# Side-chain replacements in a minibinder against MORN repeat-containing protein 5

Target, metazoan MORN repeat-containing protein 5 (possibly one domain of it): MPTAAKKKKEDEPVVVHSGVFMFPNGDKYDGEFRPCVDSTPERNGRGTHRTPDGTVYSGTWSSDKMNGQGRMEFPSGAVYEGDFVNNQFHGTGCYTWPNGSFYNGQFTENRMEGDGEFTDTEGQQWTGMFRYKAAPGLRFKLSM

Starting binder, 85 residues: MSEEYIDVKFKPNVLKAPEKHPDVKAESGIIYTYNKKTGEIYLQWDYDIENEEKLSPEEKMDLEGQAFIEARKALEIFKKILEKQ

Folding the sequences together gives this model.
Amino acid sequence: MPTAAKKKKEDEPVVVHSGVFMFPNGDKYDGEFRPCVDSTPERNGRGTHRTPDGTVYSGTWSSDKMNGQGRMEFPSGAVYEGDFVNNQFHGTGCYTWPNGSFYNGQFTENRMEGDGEFTDTEGQQWTGMFRYKAAPGLRFKLSM
Amino acid sequence: MSEEYIDVKFKPNVLKAPEKHPDVKAESGIIYTYNKKTGEIYLQWDYDIENEEKLSPEEKMDLEGQAFIEARKALEIFKKILEKQ
Repeated sequence: MPTAAKKKKEDEPVVVHSGVFMFPNGDKYDGEFRPCVDSTPERNGRGTHRTPDGTVYSGTWSSDKMNGQGRMEFPSGAVYEGDFVNNQFHGTGCYTWPNGSFYNGQFTENRMEGDGEFTDTEGQQWTGMFRYKAAPGLRFKLSM
Repeated sequence: MSEEYIDVKFKPNVLKAPEKHPDVKAESGIIYTYNKKTGEIYLQWDYDIENEEKLSPEEKMDLEGQAFIEARKALEIFKKILEKQ
């Protein structure tokens, strides 16, 4: 039996697959994907995904899920920009409400949870530890 | 009554649930504290949400945004209370 090392294709160009996909539910994806032998292609790399109701994600994908940096725009005008892990707000991000107020800080599984700062429409800031369903110990900062 | 602090507890605010989930019920409690020595204002609140599992991430964030709006309204009242001290 030969003891040859596995052949490596160093210096070969990385092939990037890109295309437009229409889903049965009316969703549309335009971006990079990874072909799969035994299944449908997976979203992988940069891409934009749109729903019929107007939700738009633009950012990175891995294993057919939103993973990495991305921006999600909702029909209401709300926007999340930041870290995604397996389709969820998770890590550092900024959520902007339709009225222009925003939260910048930690997210865990789609929740404001951890250190963060809320800024209202008048520029007033609240900084503190956000917890699920509560924000005890917020320190109000007066915007000058 | 603490000589170092002024505390005001506001009446809980009922938040507006999404129309497609009318069985979701949400309230926000608000307490403001002023530290006379440092001039700092602290906000304490929590949300009480029934049937939260029915909500999308955006819908949950909308309820929290409403809670911030109510906290802003209460702050203006709290500031007026502080002016009279």

The site combined an aromatic-rich sheet, including target Tyr95, Trp97, Phe118 and Trp126, with a loop running through target Tyr132 to Phe140. The binder's third strand paired with that loop through backbone hydrogen bonds, while its helix lay across the sheet.

All structures and outcomes here were computed, and none was measured in an experiment. Each trial made replacements in the best binder so far, the incumbent, and was compared with it.

## Trial 1: Tyr47Gln + Glu58Phe + Met61Trp

Binder Tyr47 paired with target Lys133. On the helix, Glu58 touched target Phe74 and Ser76, and Met61 lay against target Tyr95, Trp97 and Met112. Predicted affinity fell sharply. The variant could not be placed reliably on the target, so no contacts were available to explain the loss.

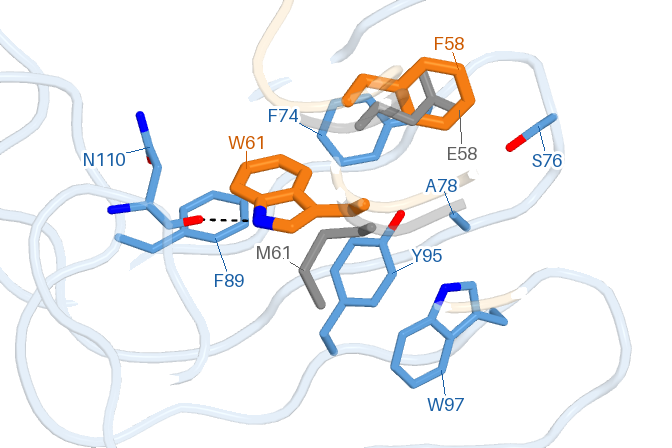
Met61Trp and Glu58Phe near target Phe74, Ser76, Tyr95 and Trp97, with old side chains gray, new ones orange and target residues blue. These views use one predicted model apiece and draw its polar contacts as dashes; some don't hold up in repeat predictions, and the text doesn't count them.

## Trial 2: Trp45Tyr + Met61Phe

Strand residue Trp45 rested on target Ala134, Ala135 and Leu138, and Met61 on target Tyr95, Trp97 and Met112. The pair raised predicted affinity and became the incumbent. Tyr45 preserved the old contacts, while Phe61 packed against target Tyr95 and Met112 and newly reached Phe89, Phe107 and Asn110. A phenyl ring plausibly filled this aromatic pocket better, although neither replacement was tested alone.

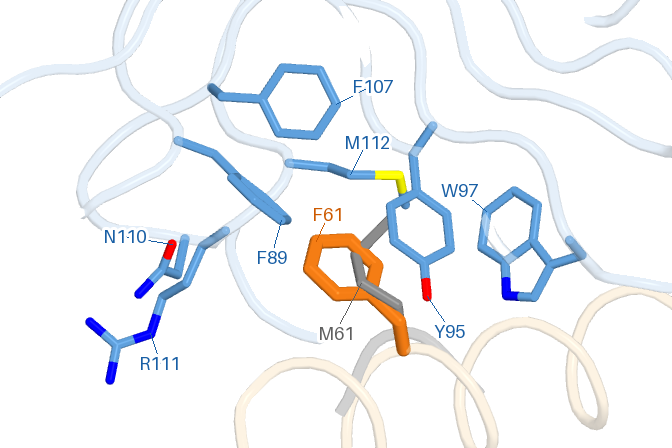
Met61Phe among target Phe89, Tyr95, Trp97, Phe107 and Met112.

## Trial 3: Ile69Ala + Leu75Phe + Leu82Tyr

Along the helix, Ile69 grazed target Asn99, Leu75 touched target Phe140, and Leu82 had no lasting partner. Predicted affinity was about the same, and the incumbent stayed. Phe75 lay against target Trp126 and Phe140, while Ala69 and Tyr82 made no stable contact. Leucine may already have supplied enough hydrophobic surface at position 75.

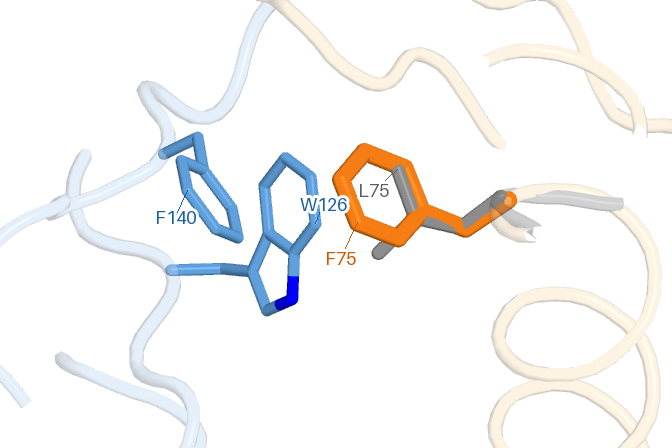
Leu75Phe beside target Trp126 and Phe140.

## Trial 4: Pro57Leu

Pro57, near the beginning of the binder helix, touched target Asn110. Leucine left predicted affinity essentially unchanged and was not kept. It reached target Phe89 as well as Asn110, but this extra packing apparently counted for little.

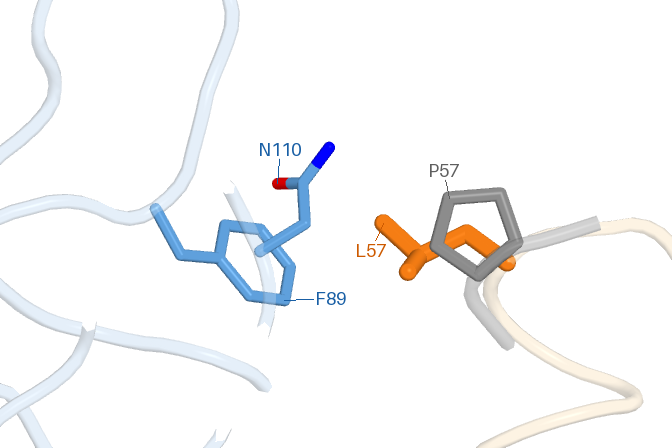
Pro57Leu beside target Phe89 and Asn110.

## Trial 5: Tyr47Met

Tyr47, on the third strand, packed against target Lys133 and shared a backbone hydrogen bond with it. Predicted affinity rose, and Met47 joined the incumbent. Both interactions persisted. Elsewhere, binder Glu52 gained packing against target Lys133, Asp46 eased away from target Ala134, and Arg72 exchanged a salt bridge to target Glu122 for packing. A flexible side chain may have fitted better beside the lysine, but the contacts did not clearly explain the gain.

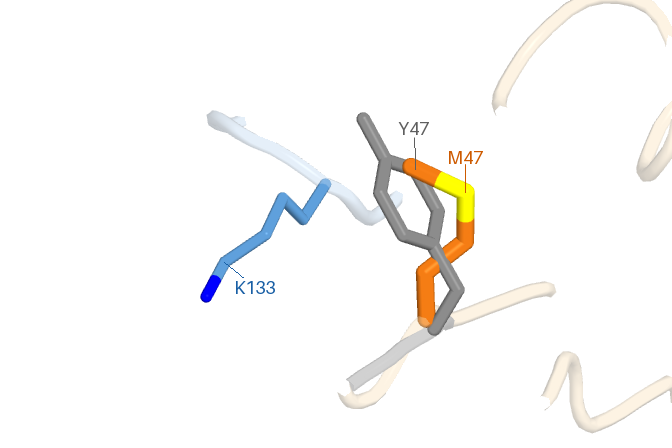
Tyr47Met next to target Lys133.

## Trial 6: Ile49Met + Glu58Asp + Phe68Ser

Ile49 touched target Lys133, Glu58 hydrogen-bonded to target Ser76, and Phe68 sat mid-helix against target Trp97, Met112, Phe118 and Phe130. This combination lowered predicted affinity. Met49 kept its contact, but the shorter Asp58 lost the hydrogen bond, and Ser68 reached only target Phe118. Either the missing bond or the vacated hydrophobic space could have been responsible.

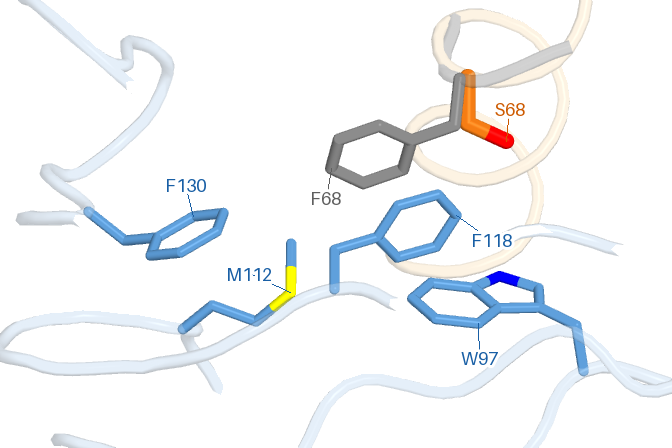
Phe68Ser facing target Trp97, Met112, Phe118 and Phe130.

## Trial 7: Asp7Lys + Pro57Leu

Asp7, on the first strand, had no regular contact with the target, and Pro57 still touched target Asn110. No appreciable change in predicted affinity followed, so neither replacement was retained. Leu57 again added target Phe89. Lys7 found no partner, which probably explained why the charge reversal was tolerated.

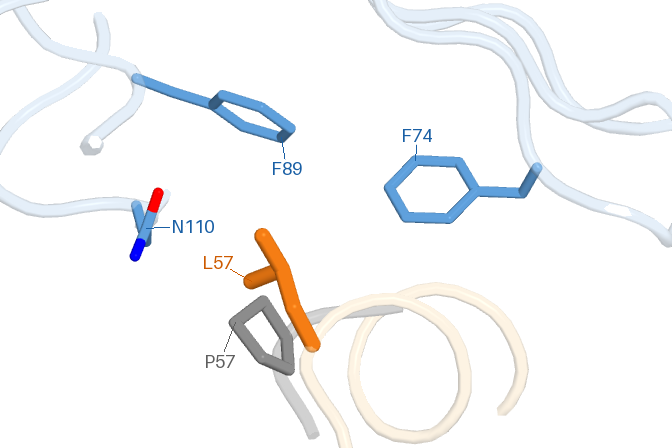
Pro57Leu with target Phe74, Phe89 and Asn110.

## Trial 8: Asp46Pro + Ile69Arg + Arg72Glu

Asp46 brushed target Lys133 and Ala134, Ile69 grazed target Asn99, and Arg72 formed a salt bridge with target Asp120. Predicted affinity fell. Glu72 hydrogen-bonded to target Thr121 but placed a negative charge beside Asp120. Pro46 and Arg69 had no stable partners, and binder Tyr45 lost its backbone bond to target Ala135. Charge repulsion and a strand distorted by proline were both plausible causes.

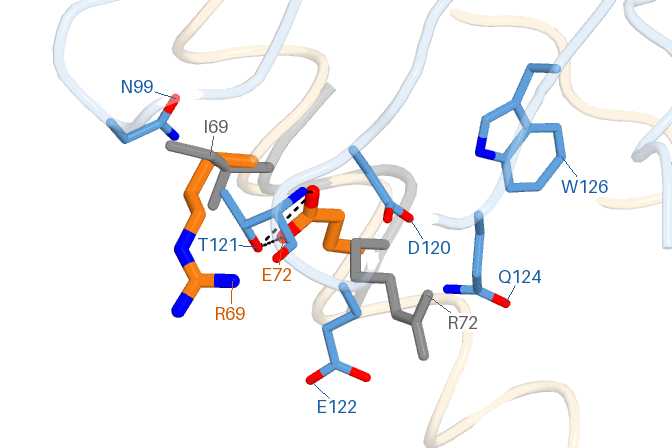
Arg72Glu and Ile69Arg near target Asn99, Asp120, Thr121 and Glu122.

## Trial 9: Arg72Phe + Lys79Arg

Arg72 paired with target Asp120 and leaned on Glu122, while Lys79, farther along the binder helix, only skimmed target Phe140. The result was a fall in predicted affinity. Phe72 packed against target Asp120, and Arg79 hydrogen-bonded to target Gln124. That new bond apparently could not make up for a nonpolar ring replacing the salt bridge.

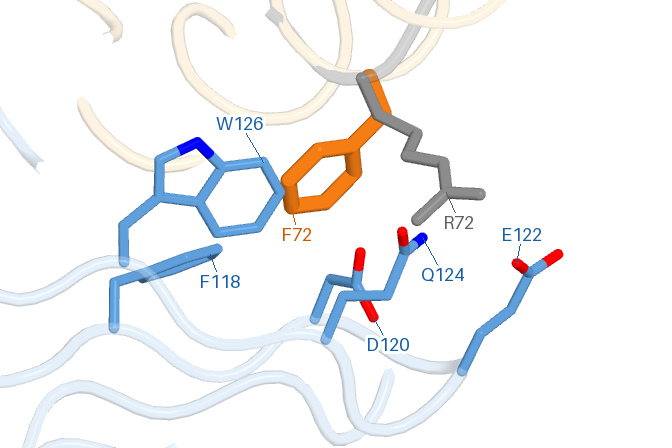
Arg72Phe near target Asp120, Glu122 and Trp126.

## Trial 10: Leu43Arg + Pro57Ser

Strand residue Leu43 touched target Trp126 and Leu138, with a backbone bond to the latter, and Pro57 touched target Asn110. Predicted affinity held roughly level, leaving the incumbent in place. Arg43 kept target Trp126 but bonded to the backbone of Phe140 instead, and Ser57 hydrogen-bonded to target Asn110. Binder Tyr32 and Ile41 also reached target Trp126, perhaps offsetting losses such as the backbone bond from Tyr45 to target Ala135.

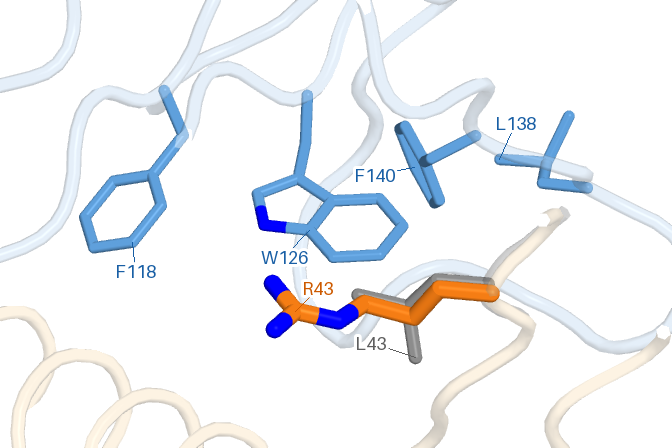
Leu43Arg among target Phe118, Trp126, Leu138 and Phe140.

## Trial 11: Glu58Leu

Helix residue Glu58 lay against target Phe74 and hydrogen-bonded to Ser76. With leucine there, predicted affinity fell. The packing survived but the hydrogen bond did not, suggesting that this position needed a polar group with enough reach. Aspartate had missed the same bond in trial 6.

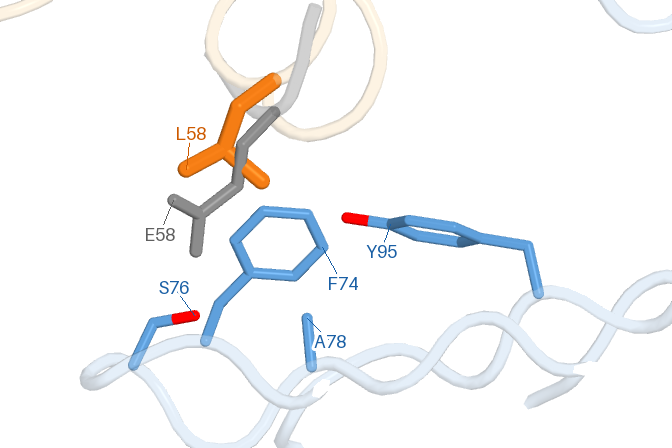
Glu58Leu near target Phe74, Ser76, Ala78 and Tyr95.

## Trial 12: Ile41Tyr + Pro57Leu + Glu64Ile

Ile41 met target Phe140 through packing and a backbone bond, Pro57 touched target Asn110, and Glu64 rested on target Met112. Predicted affinity rose, and all three replacements entered the incumbent. Keeping the old contacts, Tyr41 added target Leu142, Leu57 added target Phe89, and Ile64 added target Trp97 and Tyr132. Binder Phe68 shifted from target Trp97 and Met112 toward Trp126. Broader hydrophobic coverage probably helped. Since Pro57Leu had been neutral earlier, the other replacements were likelier contributors, though neither was isolated.

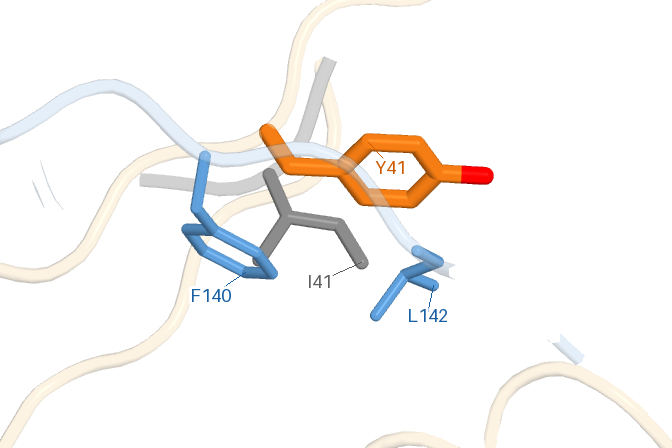
Ile41Tyr beside target Phe140 and Leu142.

## Trial 13: Ile49Asp + Phe61Val + Arg72Tyr

Ile49 touched target Lys133, Phe61 occupied the aromatic pocket, and Arg72 now formed salt bridges with target Asp120 and Glu122. A large fall in predicted affinity followed. Asp49 gained a salt bridge to target Lys133, but Val61 lost target Phe89, Phe107, Asn110 and Met112, and Tyr72 merely packed against the acidic pair. An underfilled pocket and lost charge pairing probably compounded each other.

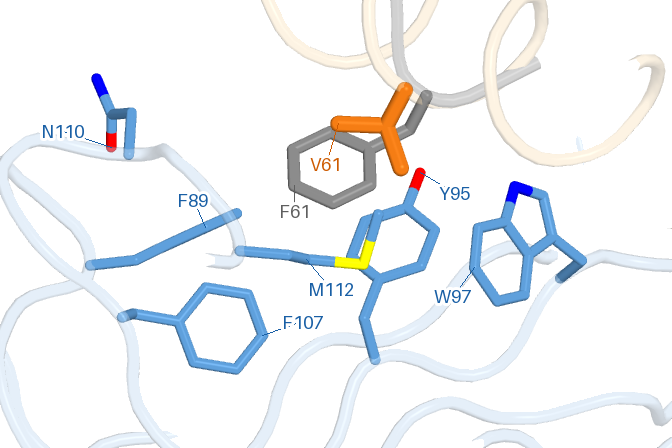
Phe61Val among target Phe89, Tyr95, Trp97, Phe107 and Met112.

## Trial 14: Phe61Leu + Arg72His

Phe61 again started in the pocket around target Tyr95, and Arg72 against target Asp120 and Glu122. Predicted affinity barely moved, and the incumbent was retained. Leu61 kept target Tyr95 and Met112 and the hydrogen bond to Trp97, while His72 hydrogen-bonded to target Asp120. Binder Tyr45 and Lys79 gained bonds to the target backbone. Leucine and histidine may have preserved enough bulk and polarity, so neither a ring at 61 nor a salt bridge at 72 appeared indispensable.

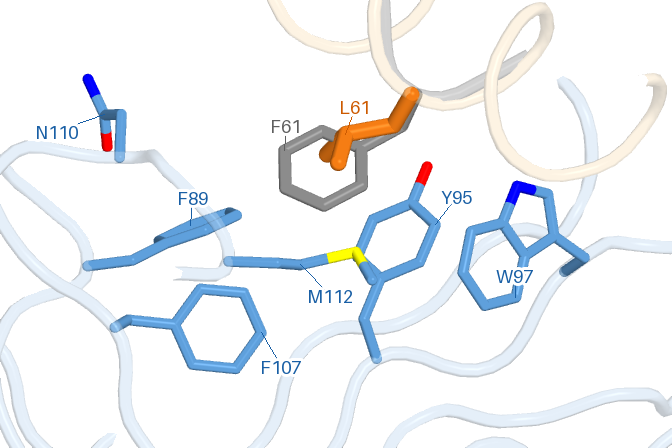
Phe61Leu with target Phe89, Tyr95, Trp97, Phe107 and Met112.

## Trial 15: Tyr45Asp

Tyr45 lay along target Lys133, Ala134, Ala135 and Leu138. Aspartate lowered predicted affinity. It retained the backbone bond to target Ala135 but none of the packing, and binder Leu43, Ile64 and Phe68 also lost contacts. The ring seemed both to cover the target loop and to support its neighbours, which a small charged group could not do.

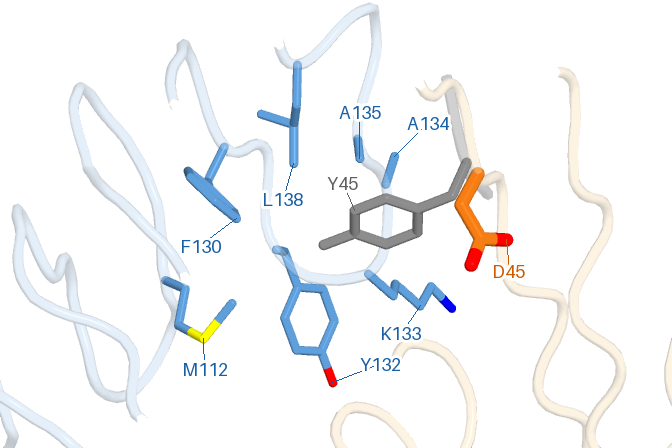
Tyr45Asp near target Lys133, Ala134, Ala135 and Leu138.

## Trial 16: Tyr45Glu + Met47Lys

Tyr45 and Met47 both packed along the target loop, making backbone bonds to its Ala135 and Lys133, respectively. Predicted affinity fell steeply. No dependable binding arrangement emerged, so new contacts could not be assigned. Losing the ring at 45 and placing a positive charge near target Lys133 were possible causes.

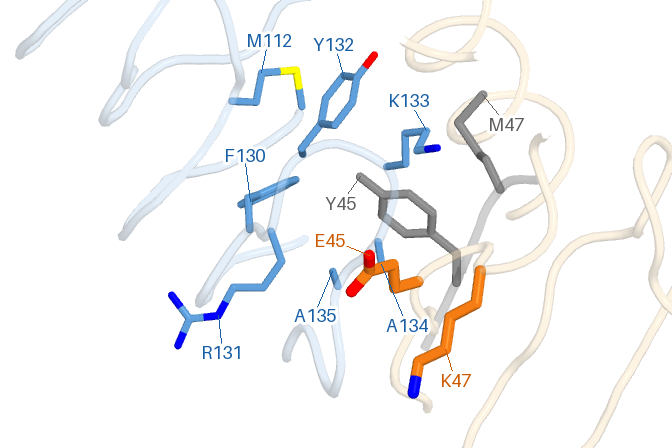
Tyr45Glu and Met47Lys, laid onto the earlier design's pose, near target Tyr132, Lys133, Ala134 and Ala135.

## Trial 17: Arg72Lys

Arg72 formed salt bridges with target Asp120 and Glu122 and touched Trp126. Lysine gave about the same predicted affinity and was not adopted. It maintained the salt bridges and the tryptophan contact, suggesting that either long, positive side chain suited this acidic patch.

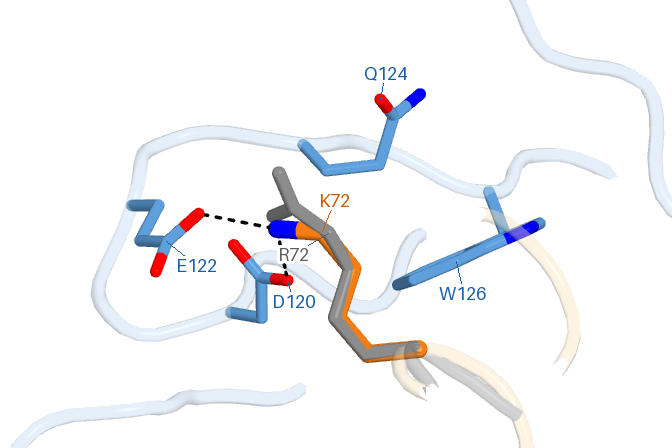
Arg72Lys near target Asp120, Glu122, Gln124 and Trp126.

## The final design

The best design was the incumbent from trial 12: MSEEYIDVKFKPNVLKAPEKHPDVKAESGIIYTYNKKTGEYYLQYDMDIENEEKLSLEEKFDLIGQAFIEARKALEIFKKILEKQ

It carried Ile41Tyr + Trp45Tyr + Tyr47Met + Pro57Leu + Met61Phe + Glu64Ile. Its predicted affinity was far above that of the start, and its interface was modelled with confidence.

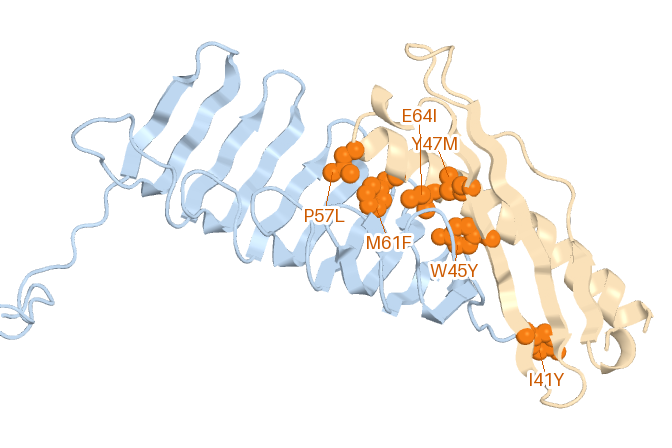
The whole final complex, with the target pale blue, the binder pale orange and side chains that differ from the start as orange spheres.

## What this target wanted from a binder

Along the target loop, the predictions favored a binder strand with backbone hydrogen bonds from positions 41, 43, 45 and 47, backed by side-chain packing. Position 45 did best with an aromatic ring, and methionine was preferred to tyrosine at 47. The best design had tyrosine at 41 and leucine at 43, although arginine at 43 was tolerated in combination.

On the helix, they favored substantial hydrophobic side chains over the target's aromatic sheet: phenylalanine or leucine at 61, isoleucine at 64 and phenylalanine at 68, all inferred from combined replacements. Polar anchors flanked this core, with binder Glu58 reaching target Ser76 and arginine or lysine at 72 facing target Asp120 and Glu122. Histidine also served there in one combination.

The clearest choices to avoid were aspartate at 45 and leucine at 58, each of which lowered predicted affinity alone. With less certainty, the predictions disfavored proline in the pairing strand, glutamate at 45 with lysine at 47, small side chains at 61 or 68, and glutamate, phenylalanine or tyrosine at 72. Extra contact alone, as at position 57, did not ensure a predicted gain.